Researcher: The target is a flavin reductase like domain-containing protein from Chloroflexota: MNADLFRSAWGNFATGVSLVTTTEQDGSVHGMTANGIASISLDPMLSMVSVAHNANSYSIIKNTGRFGINILTDQQRAIGEFYAKSNNEGENSPEAFFRLTENGTPFLEGSLSSIDCRVVSTHVEGDHTLFIGAVESIELGDGEPLLFFQGKWKTF

The starting design is an 89-residue minibinder: SEEEEAEEKAKRIEKIKKEVIEQAWDAVKGLDPEEVDDVILAIAIYDAVEEYAKDQKDFTNDDPQKIVREAFREVKRRRDELKEKARRR

The two are predicted to dock like this:
Amino acid sequence: MNADLFRSAWGNFATGVSLVTTTEQDGSVHGMTANGIASISLDPMLSMVSVAHNANSYSIIKNTGRFGINILTDQQRAIGEFYAKSNNEGENSPEAFFRLTENGTPFLEGSLSSIDCRVVSTHVEGDHTLFIGAVESIELGDGEPLLFFQGKWKTF
Amino acid sequence: SEEEEAEEKAKRIEKIKKEVIEQAWDAVKGLDPEEVDDVILAIAIYDAVEEYAKDQKDFTNDDPQKIVREAFREVKRRRDELKEKARRR
Repeated sequence: MNADLFRSAWGNFATGVSLVTTTEQDGSVHGMTANGIASISLDPMLSMVSVAHNANSYSIIKNTGRFGINILTDQQRAIGEFYAKSNNEGENSPEAFFRLTENGTPFLEGSLSSIDCRVVSTHVEGDHTLFIGAVESIELGDGEPLLFFQGKWKTF
Repeated sequence: SEEEEAEEKAKRIEKIKKEVIEQAWDAVKGLDPEEVDDVILAIAIYDAVEEYAKDQKDFTNDDPQKIVREAFREVKRRRDELKEKARRR
């Protein structure tokens, strides 16, 4: 059994794509493209993001204790591609504009939806940690979703 | 020329940064400085960036983020000075 077979099996589960965001101590936005997200509970409203321990985002989200889940539209593929890279030094970022919620969480303008989460628990699972977030605010947008299937970006 | 365009953009960024700082500071300076945390400062700065930077056709995400970092440093410095003055009383 190898990691490529595992990735291939999970690649057949088509997903949306999110940009997971948090505000760093210098005021800047940290972003991570992710599809390892889930709706967890309705009462209380809980969401989850799974973050690899070797990702830069792990220590950042652990320290901030907050994250936004920003579901991307099919017009935001460039944003998804940029924030999927672990090292994008020297590359021009795409046009991505953020607003902060009243809780200080960055919401991506133009997203299909954005969910403001406060970390309430974490669960170490192998080489990832599940961050469980209590939902504190939500914004809905318009558009069609960006999709990810078999390692490729897709649209309807 | 490209050199003239880069200089004009840099001057425009500097002007926008100054406007962002003053608008963000105006939004918070009348509040109790012990109640103005970093989140309140950041929200005021991002609101100002949206107002002053939203129509800049040659900006990427890096441009507003640089303005945010510099503005946040300055507004935070001003808030901390007010906190120190309030604590001496």

Where do they meet?

Modeller: Binder helices 2 and 3 lie against the target's D26 to V29, a loop running into a strand, and its S93 to E102, mostly a loop and another strand. Target Y83 reaches in from a helix. All structures and effects here come from prediction, and real binding may differ.

Researcher: Each step mutates the binder's best version so far, the incumbent. How does V39→T + E50→Y change affinity?

Modeller: It probably raises it, and this becomes the incumbent. Both positions are in helix 2, where 39 only grazes the target before and after. Binder E50 sits near target E109, like charge against like, whereas tyrosine lies against target F97, R99 and E109. Binder D47 gains a salt bridge to target R99, and binder Y46 a hydrogen bond to the target's V29 backbone, though binder D62 loses one to target S93. Replacing repulsion with packing is the likely benefit, but neither mutation is tested alone.

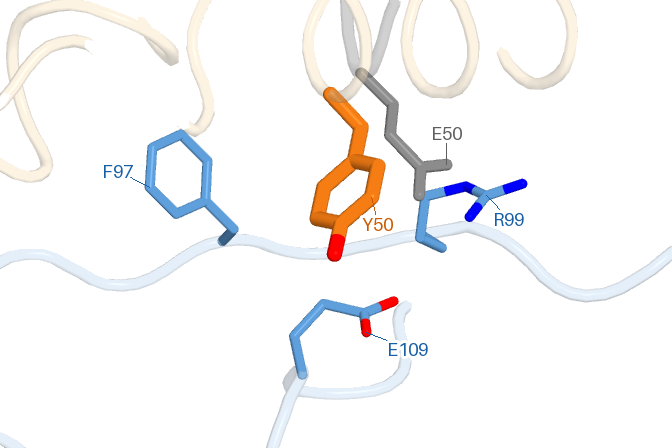
E50→Y beside target F97, R99 and E109, with the old side chain gray, the new one orange and target residues blue. Throughout, dashed lines are the polar contacts of just the one model drawn; the text follows the consensus of the predictions, so the two can differ.

Researcher: What is the expected effect of Y46→D + F72→Y?

Modeller: Much weaker binding is expected. In the incumbent, Y46 on helix 2 hydrogen-bonds to the target's G27 and V29 backbone and touches its F98 and L100, while F72 on helix 3 covers target D26 and G27. The variant cannot be placed reliably. A short, charged aspartate plausibly suits that greasy patch poorly, though F72→Y may contribute.

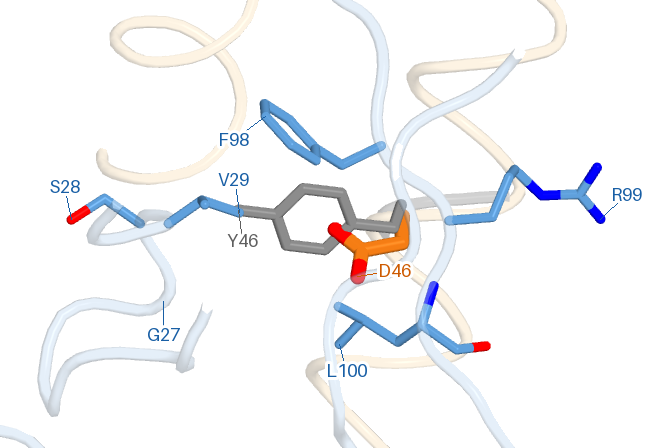
Y46→D overlaid on the incumbent's pose, near target G27, V29, F98 and L100.

Researcher: Is complex formation favoured or disfavoured by A42→R + D47→N?

Modeller: Strongly disfavoured, in the prediction. On helix 2, A42 only brushes target L100, while arginine reaches target G27 and hydrogen-bonds to the target's Q25 backbone. Neutral N47 gives up the salt bridge to target R99, and binder Y46 and Y50 lose contact with target G27 and F97, respectively. The missing charge pair, the arginine's bulk or both may be responsible.

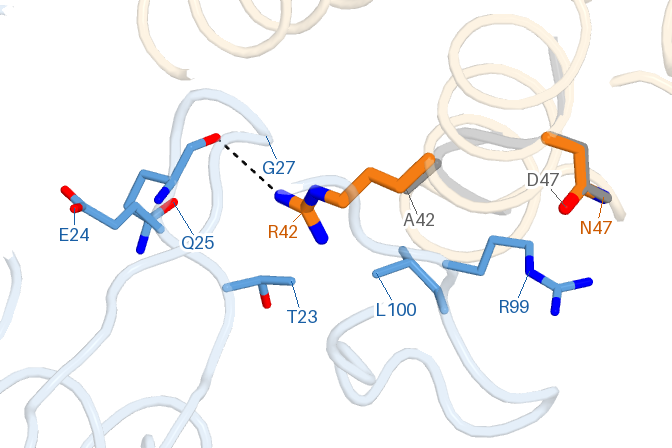
A42→R + D47→N with target Q25, G27, R99 and L100.

Researcher: Is F72→E + K76→E a gain-of-affinity change?

Modeller: No, predicted affinity falls sharply. On helix 3, F72 rests on target D26 and G27, and K76 scarcely reaches target Q25. With the glutamates, no dependable binding arrangement emerges. Removing a ring and adding negative charge near target D26 could both hurt.

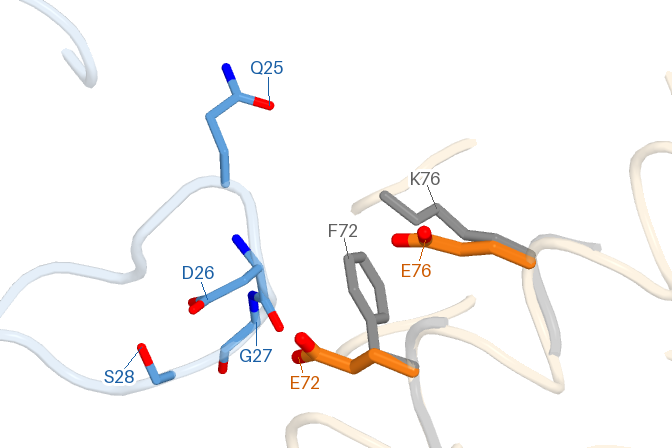
F72→E + K76→E overlaid on the incumbent's pose, beside target Q25 to S28.

Researcher: Does P64→A show enhanced affinity over the incumbent?

Modeller: Yes, it is predicted to, and it is carried forward. This helix 3 proline touches target F97, while alanine makes no lasting contact. Binder D62 recovers its hydrogen bond to target S93. Alanine may let the start of the helix settle better, but the contacts alone don't establish that.

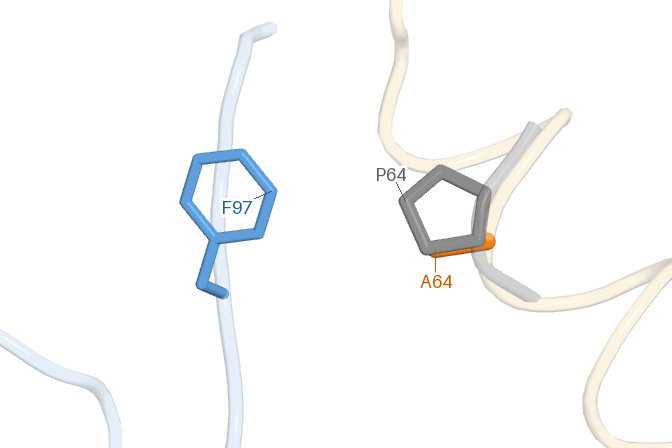
P64→A next to target F97.

Researcher: How does K54→F + Q65→N change affinity?

Modeller: It probably lowers it. Loop position 54 only skims target F97 with either side chain. On helix 3, N65 keeps glutamine's contact with target S28 and its hydrogen bond to the target's V29 backbone. However, binder N61 loses target A96 and binder R69 loses target S28. The shorter amide may shift the helix to keep its bond, though F54 could also matter.

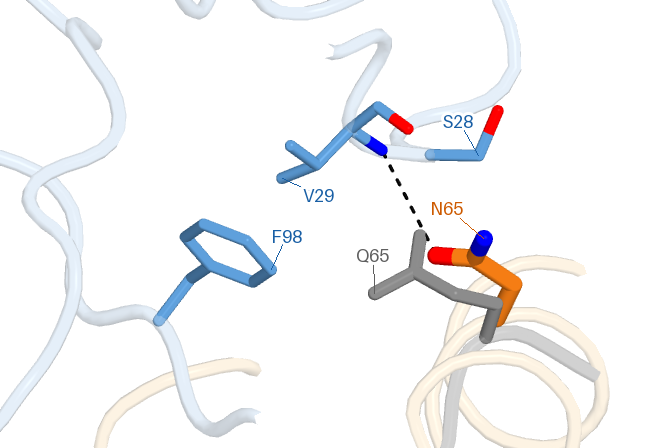
Q65→N with target S28, V29 and F98.

Researcher: What should F59→T do to binding?

Modeller: It is expected to have essentially no effect, so the incumbent stays. This loop phenylalanine leans on target F97, while threonine only grazes target E95 and F97. The ring contact seems dispensable.

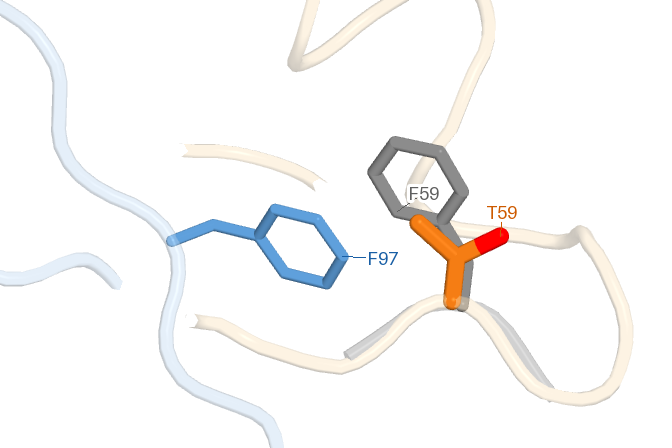
F59→T beside target F97.

Researcher: Does D62→S favour or disfavour the complex?

Modeller: Neither, by the prediction, and it is not kept. Early in helix 3, D62 holds target S93 through both side chain and backbone. Serine retains only the backbone hydrogen bond, which suggests the carboxylate adds little.

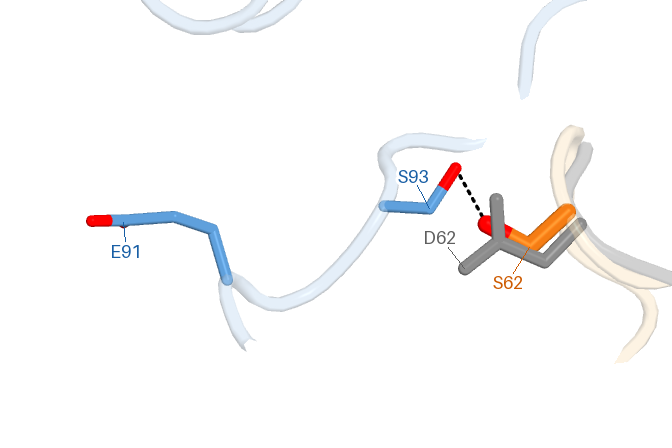
D62→S near target E91 and S93.

Researcher: Does A42→Q + R69→N gain affinity?

Modeller: No, the computed loss is large. In the incumbent, A42 lies at the edge of target L100, and R69 on helix 3 stretches over target D26 and S28. The variant finds no trustworthy placement. Asparagine lacks arginine's reach and its charge near an aspartate, but the glutamine may be costly too.

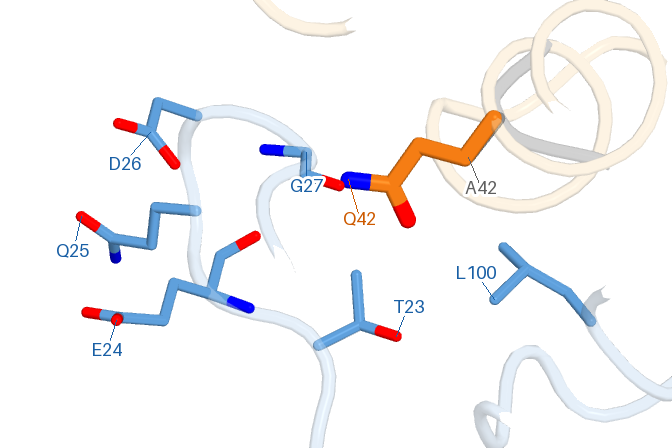
A42→Q overlaid on the incumbent's pose, near target T23 to G27 and L100.

Researcher: Does Y46→M bind more tightly than the incumbent?

Modeller: No, it is modelled as far weaker. Methionine still touches target F98 and L100, but loses tyrosine's packing and hydrogen bonds at target G27 and V29. Binder F72 also leaves target G27, and binder N61 leaves target A96. This lone mutation suggests that hydrophobicity is not enough at 46.

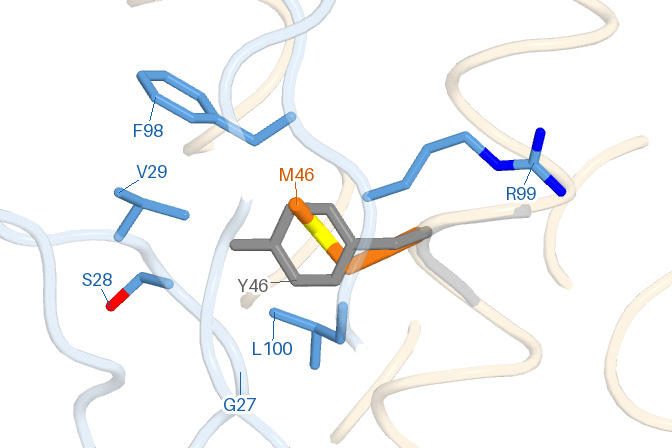
Y46→M among target G27, V29, F98 and L100.

Researcher: How does Y46→E change affinity?

Modeller: It probably lowers it greatly. Of tyrosine's partners, glutamate keeps only target L100. It has no ring to fill the space, and at ordinary pH it cannot donate a hydrogen bond to a backbone carbonyl, either of which could explain the drop.

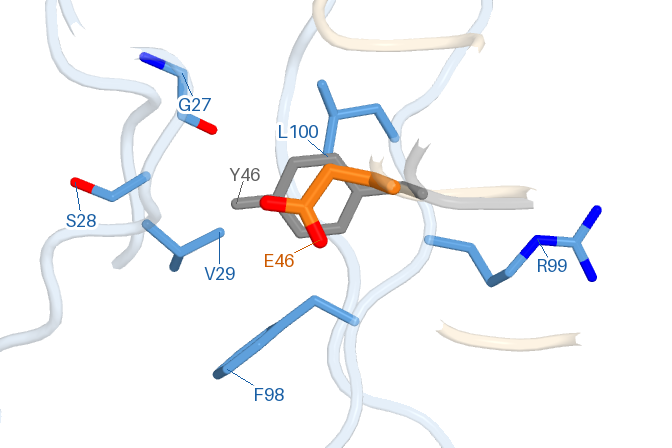
Y46→E among target G27, V29, F98 and L100.

Researcher: What do you expect from N61→E?

Modeller: I expect about the same binding, and the incumbent stands. At the start of helix 3, N61 hydrogen-bonds to target Y83 and touches target A96. Glutamate does likewise, adds packing with target Y83 and F98, and bonds through its backbone to target S93 and P94. Binder A53 and T60 reach target F97 and S93, respectively. The contacts don't explain why nothing is gained.

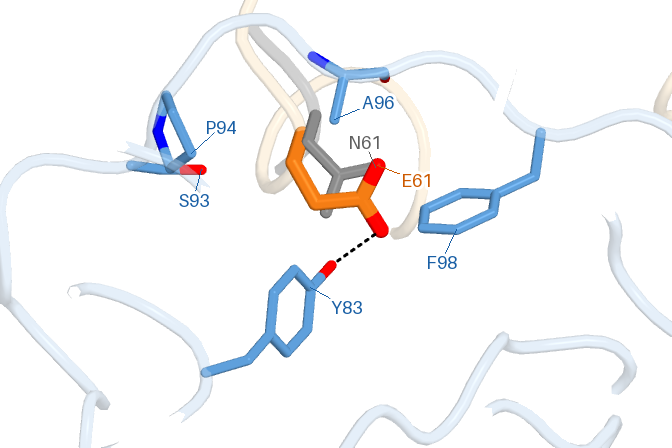
N61→E with target Y83, S93, P94, A96 and F98.

Researcher: Is the complex favoured or disfavoured by D62→M?

Modeller: Neither is predicted, so it is set aside. Methionine gives up aspartate's side-chain hydrogen bond to target S93, keeps the backbone one and reaches target F82, while binder T60 meets target S93. As with serine, the side chain here seems to matter little.

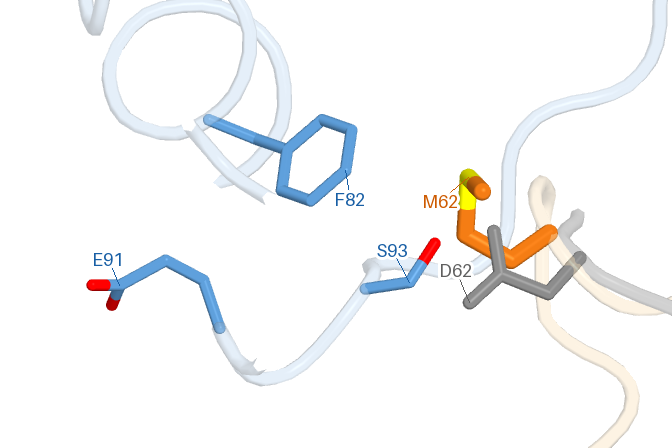
D62→M near target F82, E91 and S93.

Researcher: Is A42→L + Y46→M a gain in affinity?

Modeller: No, predicted affinity drops. Leucine reaches target G27, which alanine does not, but M46 keeps only target L100. Binder Q65 and R69 lose packing around target D26 and S28, while binder A53 gains target F97. The drop is smaller than with Y46→M alone, so leucine appears to compensate in part, perhaps by covering target G27.

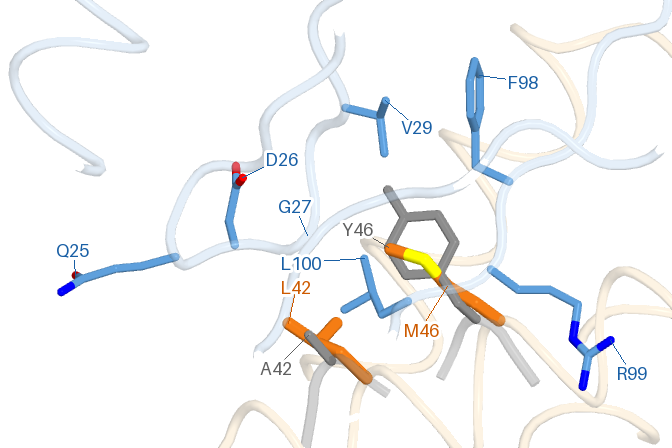
A42→L + Y46→M with target G27, V29, F98 and L100.

Researcher: Does Q65→N + R69→K improve on the incumbent's affinity?

Modeller: No, it is computed to be diminished. N65 again preserves glutamine's contacts. K69 forms a salt bridge with target D26 but lacks arginine's contact with target S28, and binder N61 again loses target A96. Q65→N is shared by two weaker variants, which makes it a suspect, though it is never isolated.

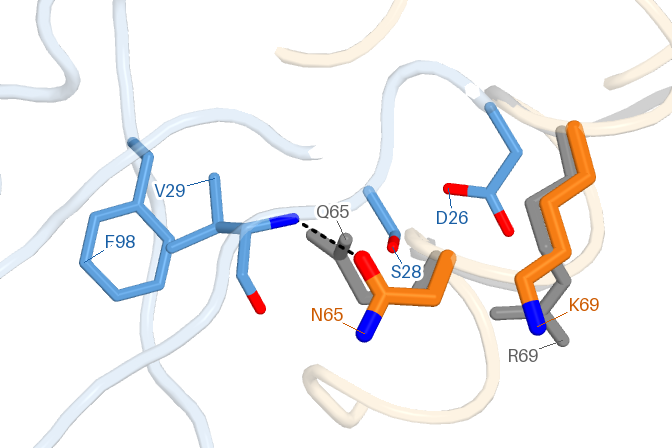
Q65→N + R69→K with target D26, S28 and V29.

Researcher: How does F59→K + D62→N change affinity?

Modeller: It probably lowers it. K59 lets go of target F97, although binder A53 now touches that ring. N62 loses even the backbone bond to target S93 and meets target P94 instead. Binder N61 trades target Y83 and A96 for bonds to the target's S93 and P94 backbone. Both positions tolerate other mutations, so this local rearrangement may be the cost.

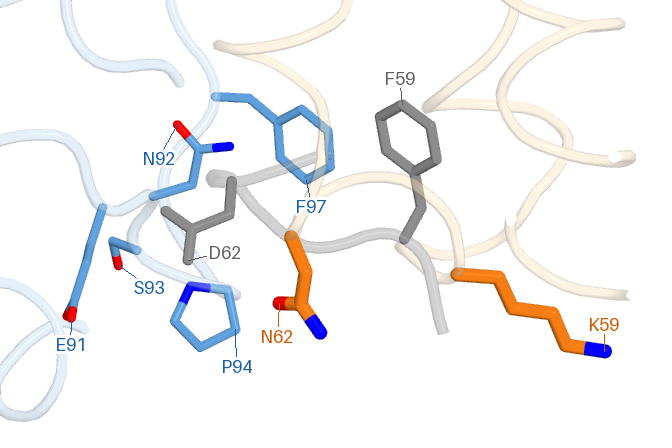
F59→K + D62→N near target S93, P94 and F97.

Researcher: What is the expected effect of I43→V + Y46→W?

Modeller: Little or none is expected, and the incumbent remains. On helix 2, the smaller V43 keeps target L100 but loses target T101 and E102. W46 retains the hydrogen bond to the target's G27 backbone, though not to V29, and still nestles against target V29, F98 and L100. Nearby contacts shuffle, with binder T39 gaining target N103 and binder Y50 losing target F97. Tryptophan, also an aromatic hydrogen-bond donor, seems able to stand in for tyrosine in this pairing.

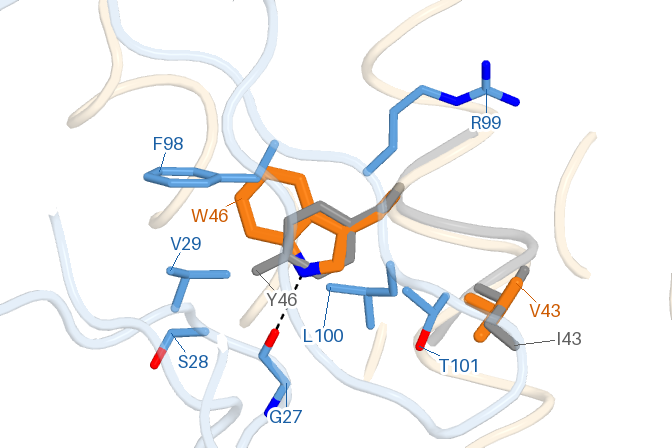
I43→V + Y46→W with target G27, V29, F98, L100 and T101.

Researcher: Does A42→L + N61→A favour or disfavour the complex?

Modeller: It is predicted to favour it, and becomes the incumbent. L42 settles against target G27, where binder Y46 loses packing but keeps its hydrogen bond. A61 gives up target Y83 and A96 and makes a backbone-to-backbone bond with target P94. Binder T60 now hydrogen-bonds to target S93, and binder A53 touches target F97. Leucine may fill a gap while alanine lets the backbone fit the target loop, but their shares cannot be separated.

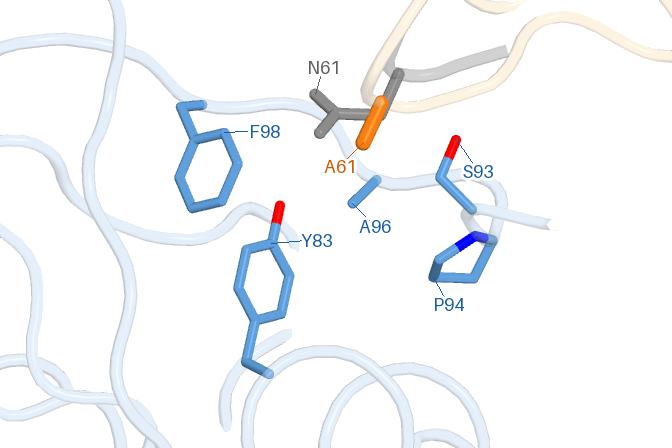
N61→A with target Y83, S93, P94, A96 and F98.

Researcher: Which design is best overall?

Modeller: The one carrying V39→T + A42→L + E50→Y + N61→A + P64→A. It is predicted to bind far better than the start, with a confidently modelled interface.

Its sequence is: SEEEEAEEKAKRIEKIKKEVIEQAWDAVKGLDPEEVDDTILLIAIYDAVYEYAKDQKDFTADDAQKIVREAFREVKRRRDELKEKARRR

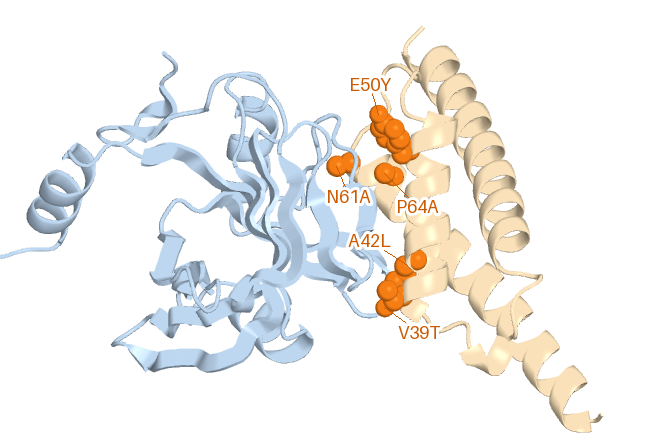
The final complex, with the target pale blue, the binder pale orange and side chains that differ from the start as orange spheres.

Researcher: What does this target want from a binder?

Modeller: The predictions most clearly favour an aromatic hydrogen-bond donor at binder 46, reaching the target's G27 backbone while lying against its V29, F98 and L100. Methionine and acids fare badly there. On paired evidence, they also favour leucine at binder 42 over target G27, and tyrosine at binder 50 in place of an acid facing target E109. Binder D47, F72, Q65 and R69 are worth keeping, the first opposite target R99 and the rest along target D26 to V29, though each changes only alongside another mutation.

At the target's S93 to F97 loop, backbone fit appears to count for more than side-chain contacts. Alanine is favoured over proline at binder 64, and alanine at 61 belongs to the best design, while 59 and 62 accept some variety. The predictions caution against long polar side chains at binder 42, added negative charge near target D26, and changes that break the backbone bond between binder 62 and target S93.